# Minibinder edits against a SpoIIAA-like protein

The target was a SpoIIAA-like protein from Betaproteobacteria.

Target sequence: MSRFTLTEVTPSVPEGLRCRFLLADRAQTQRMTVLVVAFEGDYPDGSLGNNHGAFIATRTLHGLHAFGADCVVLDFRAMTYRWGNTLLQVFQDISQFMDSDGEPGAPPFPVLAVTSEKSRAAFLGLVTPNGRPVPPWHFDDIDAAIACGSRKAEEWLAS

Starting binder: GVTLEELINKYKEAEGQHDIHEVVELGKKYFAENGVDLESLPEEEREILEKVLSAVEFFEKQEQ

Predicted complex (target, then binder):
């Protein structure tokens, strides 16, 4: 057998889910680079969402590096998400990549989320531990999320 | 205390369901009692516990 057999592969793009990258005007965000990553379509129920979660995580990390983002707003307003745990991996993956070199006590890389009636109930159930308040990084208004992201980005860069 | 089998079974029940938080609480107890050295486990169990540990760490960061 030769040393190694190589097969050309192309990463699958999950059917029914699309991604857009948008940048806020830096003049309106204290010169911070606020990246919005907007997802549209359907997030499959339950464990069928593994590939979609991976897609969201990898697209977001790609955008963060491509555009030099100081924070990211994950815009789930146009994504239908009814239930399942696989979406949690998005936040785990971003943190692992962006926060692995941080000093103890350093603020994490800012990640915000925006939902609509298509995603909010399931999303809040996923990210809100029992008996705890809704996370302060969740929004139902994109402008509030961008404003918060800009402030968190300033804190993150000053750390 | 929490056994490895108990945690694995709870994870499998929760996979594809709405509520990961029972798994996270069970995992917190398991890792507090047994540590986070997962390399000695068989591959399937190690993969599951890595996912549980990652979720535990995420939610613990939210508490800080």

All structures and binding effects here were computed, not measured.

## The binder's loop and helix 3

The first mutant changed glutamate 15 to lysine, and predicted binding held about steady. This loop residue had grazed the target's Ser47 and Asn85, and now grazed Trp83. The binder's Gln17 gained contacts while its Ala14 and His18 lost some, perhaps an even trade. The starting design remained the baseline.

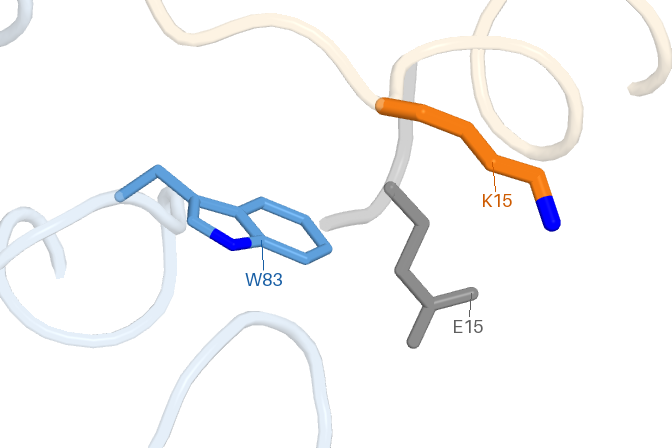
Glutamate 15 to lysine near Trp83, with the old binder overlaid on the new pose (old side chain gray, new orange, target blue). Dashes in these pictures mark polar contacts in a single prediction; the text counts only contacts that most of the models share.

For glutamate 15 to lysine together with serine 54 to valine and lysine 61 to arginine, predicted binding was higher. The pose shifted. On helix 3, Val54 packed against the target's Leu88, Gln89 and Gln92, where serine had only brushed Gln92. Arg61 traded lysine's hydrogen bond with the target's Ser95 for one with Gln92, and lay against both. Since Lys15 alone had been neutral, the helix edits probably contributed. All three were carried forward.

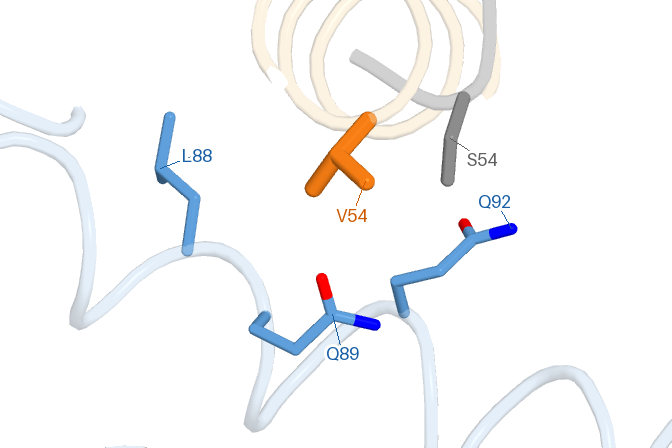
Serine 54 to valine beside the target's Leu88, Gln89 and Gln92.

## Helices 1 and 2

Tyrosine 11 to aspartate: predicted binding deteriorated sharply against the baseline. The helix 1 tyrosine had only skimmed the target's Asn85, and aspartate made no lasting contact. That small loss hardly explained the result, though replacing a large ring with a short, charged group may have unsettled the binder's own packing.

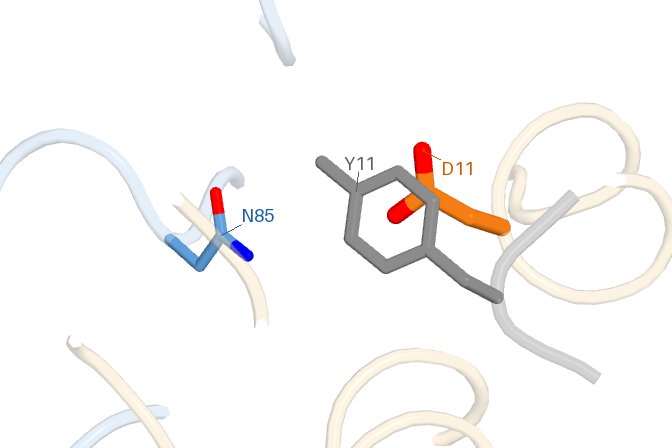
Tyrosine 11 to aspartate near the target's Asn85.

Changing glutamine 17 to lysine and histidine 18 to glutamate greatly weakened the modelled interaction. Gln17, on helix 2, had hydrogen-bonded to the target's Tyr81 and the backbone of Gly84 and Ala122, while packing against Trp83. His18 had rested on the target's Gly125. Neither replacement kept a steady contact. An amide both donates and accepts hydrogen bonds, which lysine cannot match, but the two edits were not tested separately.

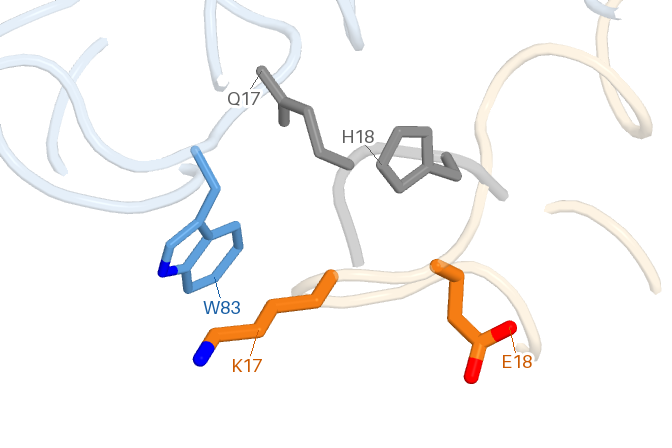
Glutamine 17 to lysine and histidine 18 to glutamate near the target's Trp83, with the old binder overlaid on the new pose.

## Helix 3 and the loop at position 36

For valine 54 back to serine with glutamine 62 to glutamate, predicted binding was higher. Ser54 gave up valine's packing, so that packing was evidently dispensable. Glu62 kept glutamine's hydrogen bond and packing with the target's Trp137 and added a backbone hydrogen bond with Arg132. A negative charge may suit that arginine's surroundings, although neither edit was isolated. This mutant became the baseline.

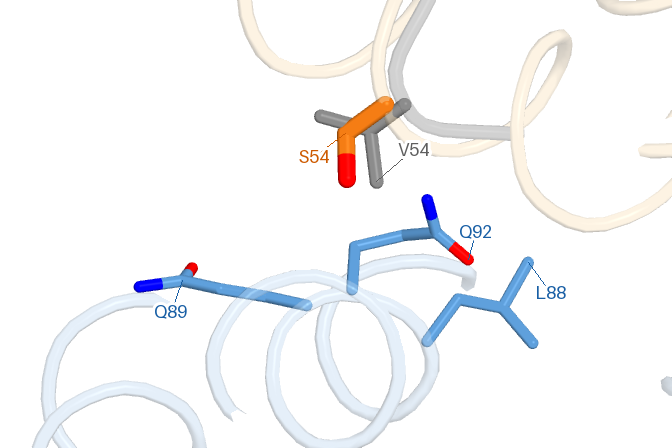
Valine 54 to serine beside the target's Leu88, Gln89 and Gln92.

Valine 36 to tyrosine: predicted binding improved over the baseline. Neither residue at this loop position made steady contact with the target. Elsewhere, the binder's Phe58 gained a backbone hydrogen bond with the target's Gln92, and Phe59 gained packing on Leu126. The effect was presumably indirect, perhaps through how the helices sat together. Tyr36 was kept.

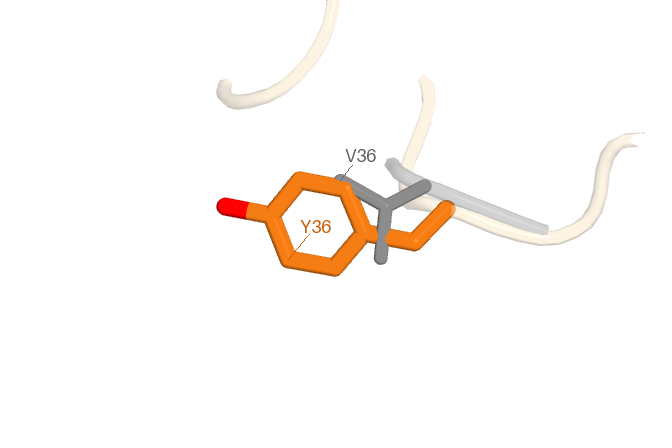
Valine 36 to tyrosine, with no target residue near enough to draw.

The thing to know about lysine 15 to arginine, phenylalanine 58 to tyrosine and phenylalanine 59 to isoleucine was that together they greatly weakened the predicted interaction. No reliable pose emerged. In the baseline, Phe58 had packed on the target's Leu88, Phe91, Gln92, Val127 and Trp137, and Phe59 on Leu88, Leu126, Val127 and Pro129. An added hydroxyl or a lost ring could have fitted this largely hydrophobic patch poorly, though Arg15 could not be cleared of blame.

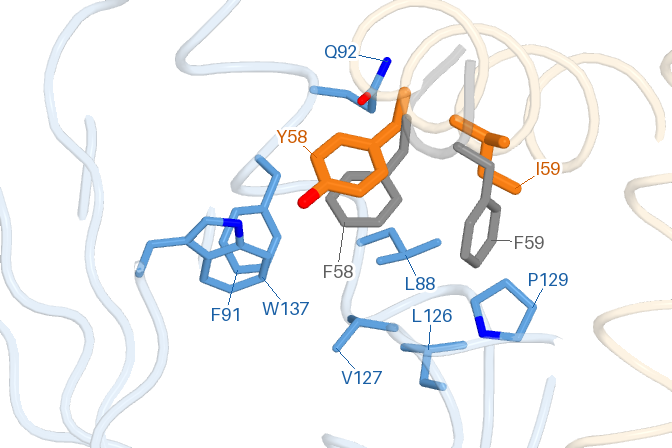
Phenylalanine 58 to tyrosine and phenylalanine 59 to isoleucine, overlaid on the earlier pose near the target's Leu88, Phe91, Val127 and Trp137.

For glutamate 57 to arginine, predicted binding was far lower, and the binder could not be placed with confidence. Glu57 had only brushed the target's Gln92, so its contacts offered little explanation. The charge reversal may have disturbed helix 3, near the binder's own Arg61.

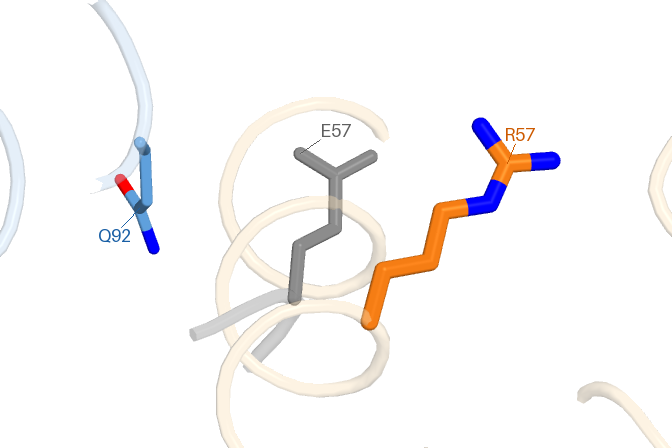
Glutamate 57 to arginine near the target's Gln92.

Alanine 55 to threonine, phenylalanine 58 to leucine and glutamate 63 to arginine: predicted binding fell steeply, with no dependable pose. Ala55 and Glu63 had made only glancing contact with the target's Leu88 and Arg132, respectively. Losing the well-packed Phe58 ring was the likeliest cause, though a positive charge near Arg132 might also have hurt.

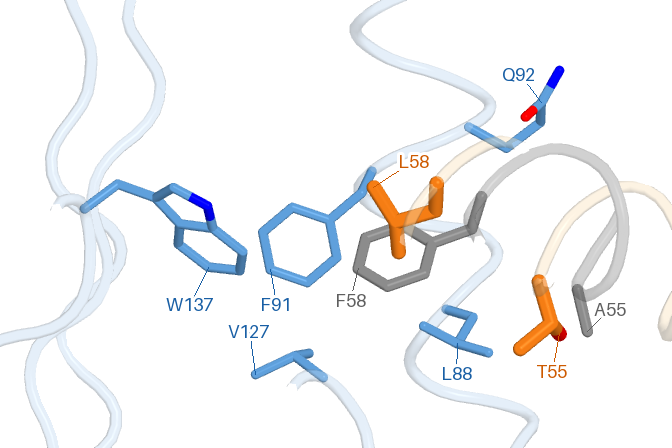
Phenylalanine 58 to leucine and alanine 55 to threonine near the target's Leu88, Phe91, Val127 and Trp137.

## Around the target's Trp83 and Trp137

Changing glutamine 17 to glycine, arginine 61 to lysine and glutamate 62 to glutamine left the modelled interaction much weaker. The pose moved, and Gly17, with no side chain, lost glutamine's hydrogen bonds and merely grazed the target's Gly125 and Leu126. Gln62 held on to the target's Trp137 but lost the bond with Arg132. Lys61 swapped the Gln92 bond for a salt bridge with the target's Asp99, which apparently could not compensate.

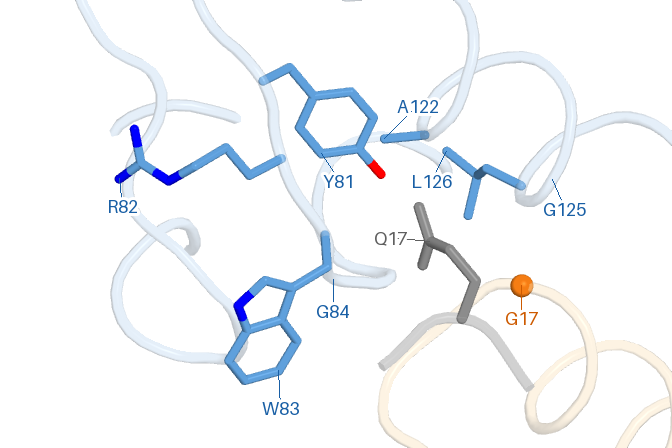
Glutamine 17 to glycine near the target's Tyr81, Trp83, Gly84 and Ala122.

For alanine 14 to glutamate, predicted binding was far lower, and the pose was uncertain. The loop alanine's methyl group had packed against the target's Trp83. A longer, charged side chain probably could not sit so close to that ring.

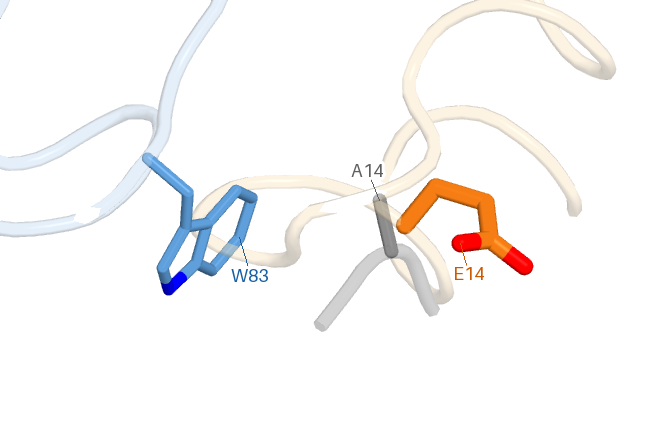
Alanine 14 to glutamate, overlaid on the earlier pose beside the target's Trp83.

Isoleucine 20 to valine, phenylalanine 58 to tryptophan and glutamate 62 to aspartate: predicted binding dropped heavily, and no trustworthy pose remained. Ile20 had packed on the target's Trp83 and Asn85. Each edit kept the general chemistry but changed the size. Valine and aspartate may have fallen short of their partners, or tryptophan may have crowded the hydrophobic patch.

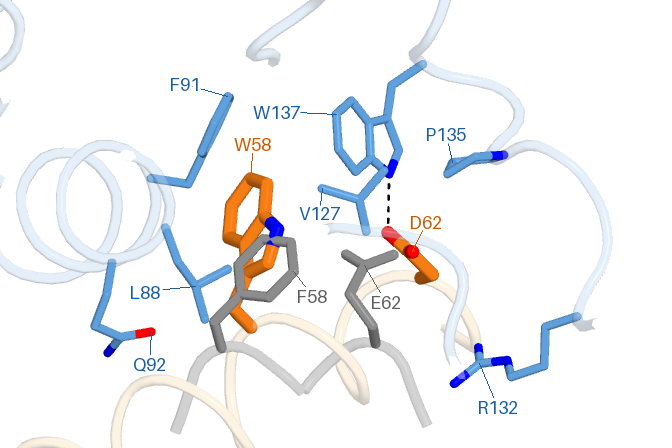
Phenylalanine 58 to tryptophan and glutamate 62 to aspartate near the target's Phe91, Arg132 and Trp137.

The thing to know about tyrosine 11 to phenylalanine, glutamate 57 to methionine and glutamate 63 to alanine was that they greatly weakened the predicted interaction. The binder's placement was unresolved. In this baseline, Tyr11 had packed on and hydrogen-bonded to the target's Asn85, and phenylalanine lacked the hydroxyl for that bond. Two peripheral negative charges went too, so the cause stayed open.

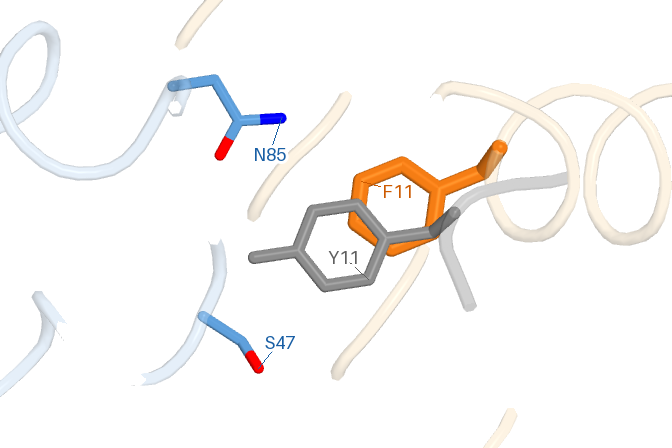
Tyrosine 11 to phenylalanine near the target's Ser47 and Asn85.

## The hydrophobic patch and its rim

For phenylalanine 58 to leucine alone, predicted binding was far lower, again without a reliable pose. This edit was therefore enough to account for the earlier result with Thr55 and Arg63. Leucine was hydrophobic too, but probably lacked the ring's reach and flat shape among the target's Leu88, Phe91, Val127 and Trp137.

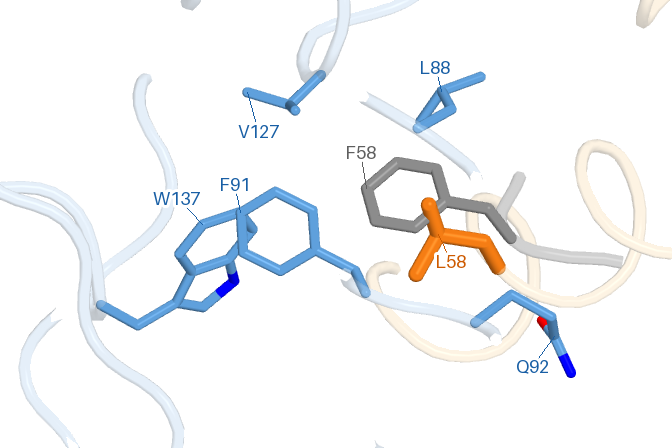
Phenylalanine 58 to leucine among the target's Leu88, Phe91, Gln92, Val127 and Trp137.

Alanine 14 to glutamate with histidine 21 to phenylalanine: predicted binding deteriorated severely, and no pose could be trusted. His21, on helix 2, had hydrogen-bonded to the backbone of the target's Gly125 and Leu126 and packed on Pro129. Phenylalanine could not make those bonds, but Glu14 alone had been very damaging, so the effect of Phe21 remained unknown.

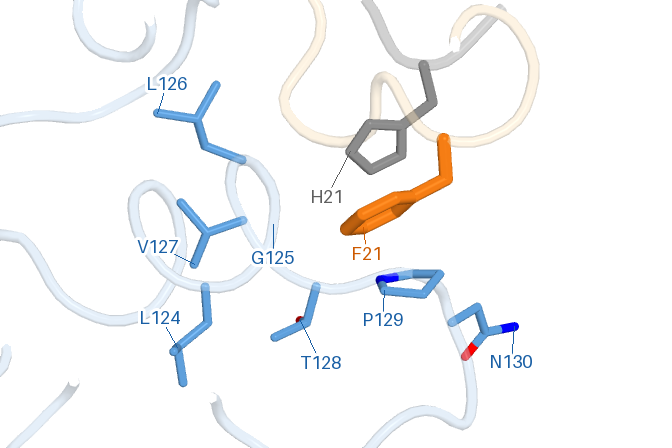
Histidine 21 to phenylalanine near the target's Gly125, Leu126 and Pro129.

Changing leucine 4 to lysine, lysine 15 to glutamate and arginine 61 to lysine markedly weakened the modelled interaction. Position 4 stayed clear of the target, and Glu15 touched it only lightly. Lys61 bonded to the target's Ser95 instead of Gln92. The pose shifted, and the binder's Tyr11 and Ala14 lost their hold on Asn85 and Trp83. A charge replacing leucine in helix 1 may also have strained the fold.

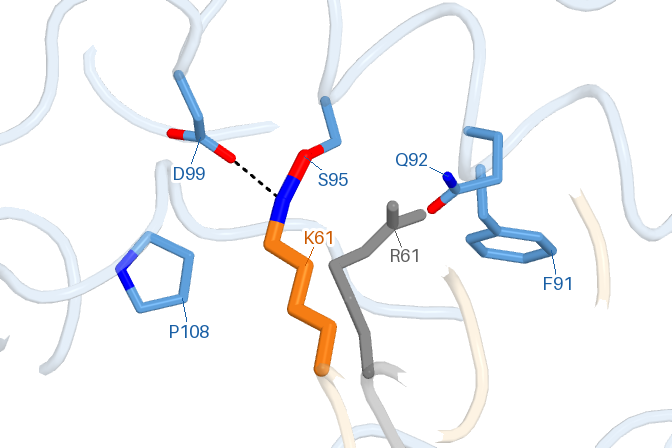
Arginine 61 to lysine near the target's Gln92, Ser95 and Asp99.

For arginine 61 to lysine with glutamate 62 to arginine, predicted binding was much lower. Lys61 lost the bond to the target's Gln92, and Arg62 left Arg132 and Trp137 for Pro108 and the backbone of Phe109, possibly repelled by Arg132. As in the other Lys61 mutants, the pose shifted and the same Tyr11 and Ala14 contacts disappeared, though that edit was never made alone.

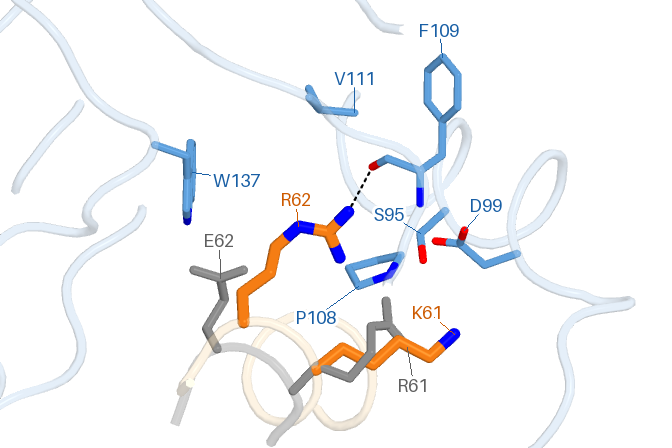
Glutamate 62 to arginine and arginine 61 to lysine near the target's Ser95, Pro108 and Phe109, with the old binder overlaid on the new pose.

## The interface as a whole

The best design was the baseline reached with valine 36 to tyrosine, which also carried Lys15, Arg61 and Glu62. Its predicted binding was far better than that of the starting design, and its interface was modelled with confidence.

Final binder: GVTLEELINKYKEAKGQHDIHEVVELGKKYFAENGYDLESLPEEEREILEKVLSAVEFFEREEQ

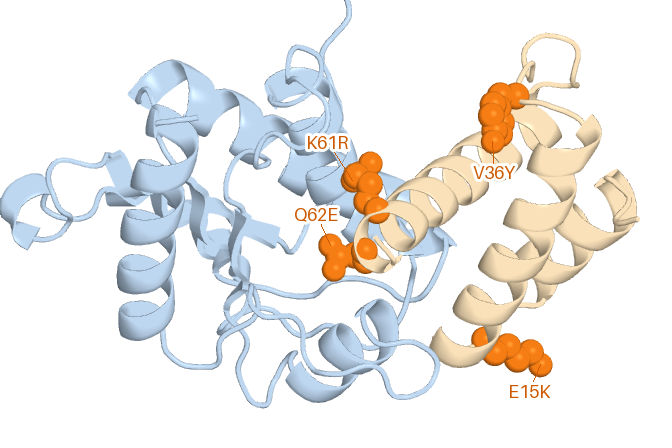
The final complex, with the target pale blue, the binder pale orange and side chains that differ from the start as orange spheres.

The predictions favored phenylalanine at binder position 58, with Phe59 beside it, on the target's hydrophobic patch around Leu88 and Val127. Near the target's Trp83 and Asn85, they favored a small Ala14, a nonpolar Ile20 and Tyr11 with its hydroxyl. The binder's Gln17 and His21 supplied hydrogen bonds to the target's backbone. Along helix 3, the preferred design paired Lys51 with the target's Gln89, Arg61 with Gln92, and Glu62 with Arg132 and Trp137. Tyr36 helped from outside the interface.

Single edits argued against aspartate at binder position 11, glutamate at 14, arginine at 57 and leucine at 58. Combined edits suggested, less firmly, avoiding the loss of Gln17, a return to lysine at 61 and a positive charge at 62.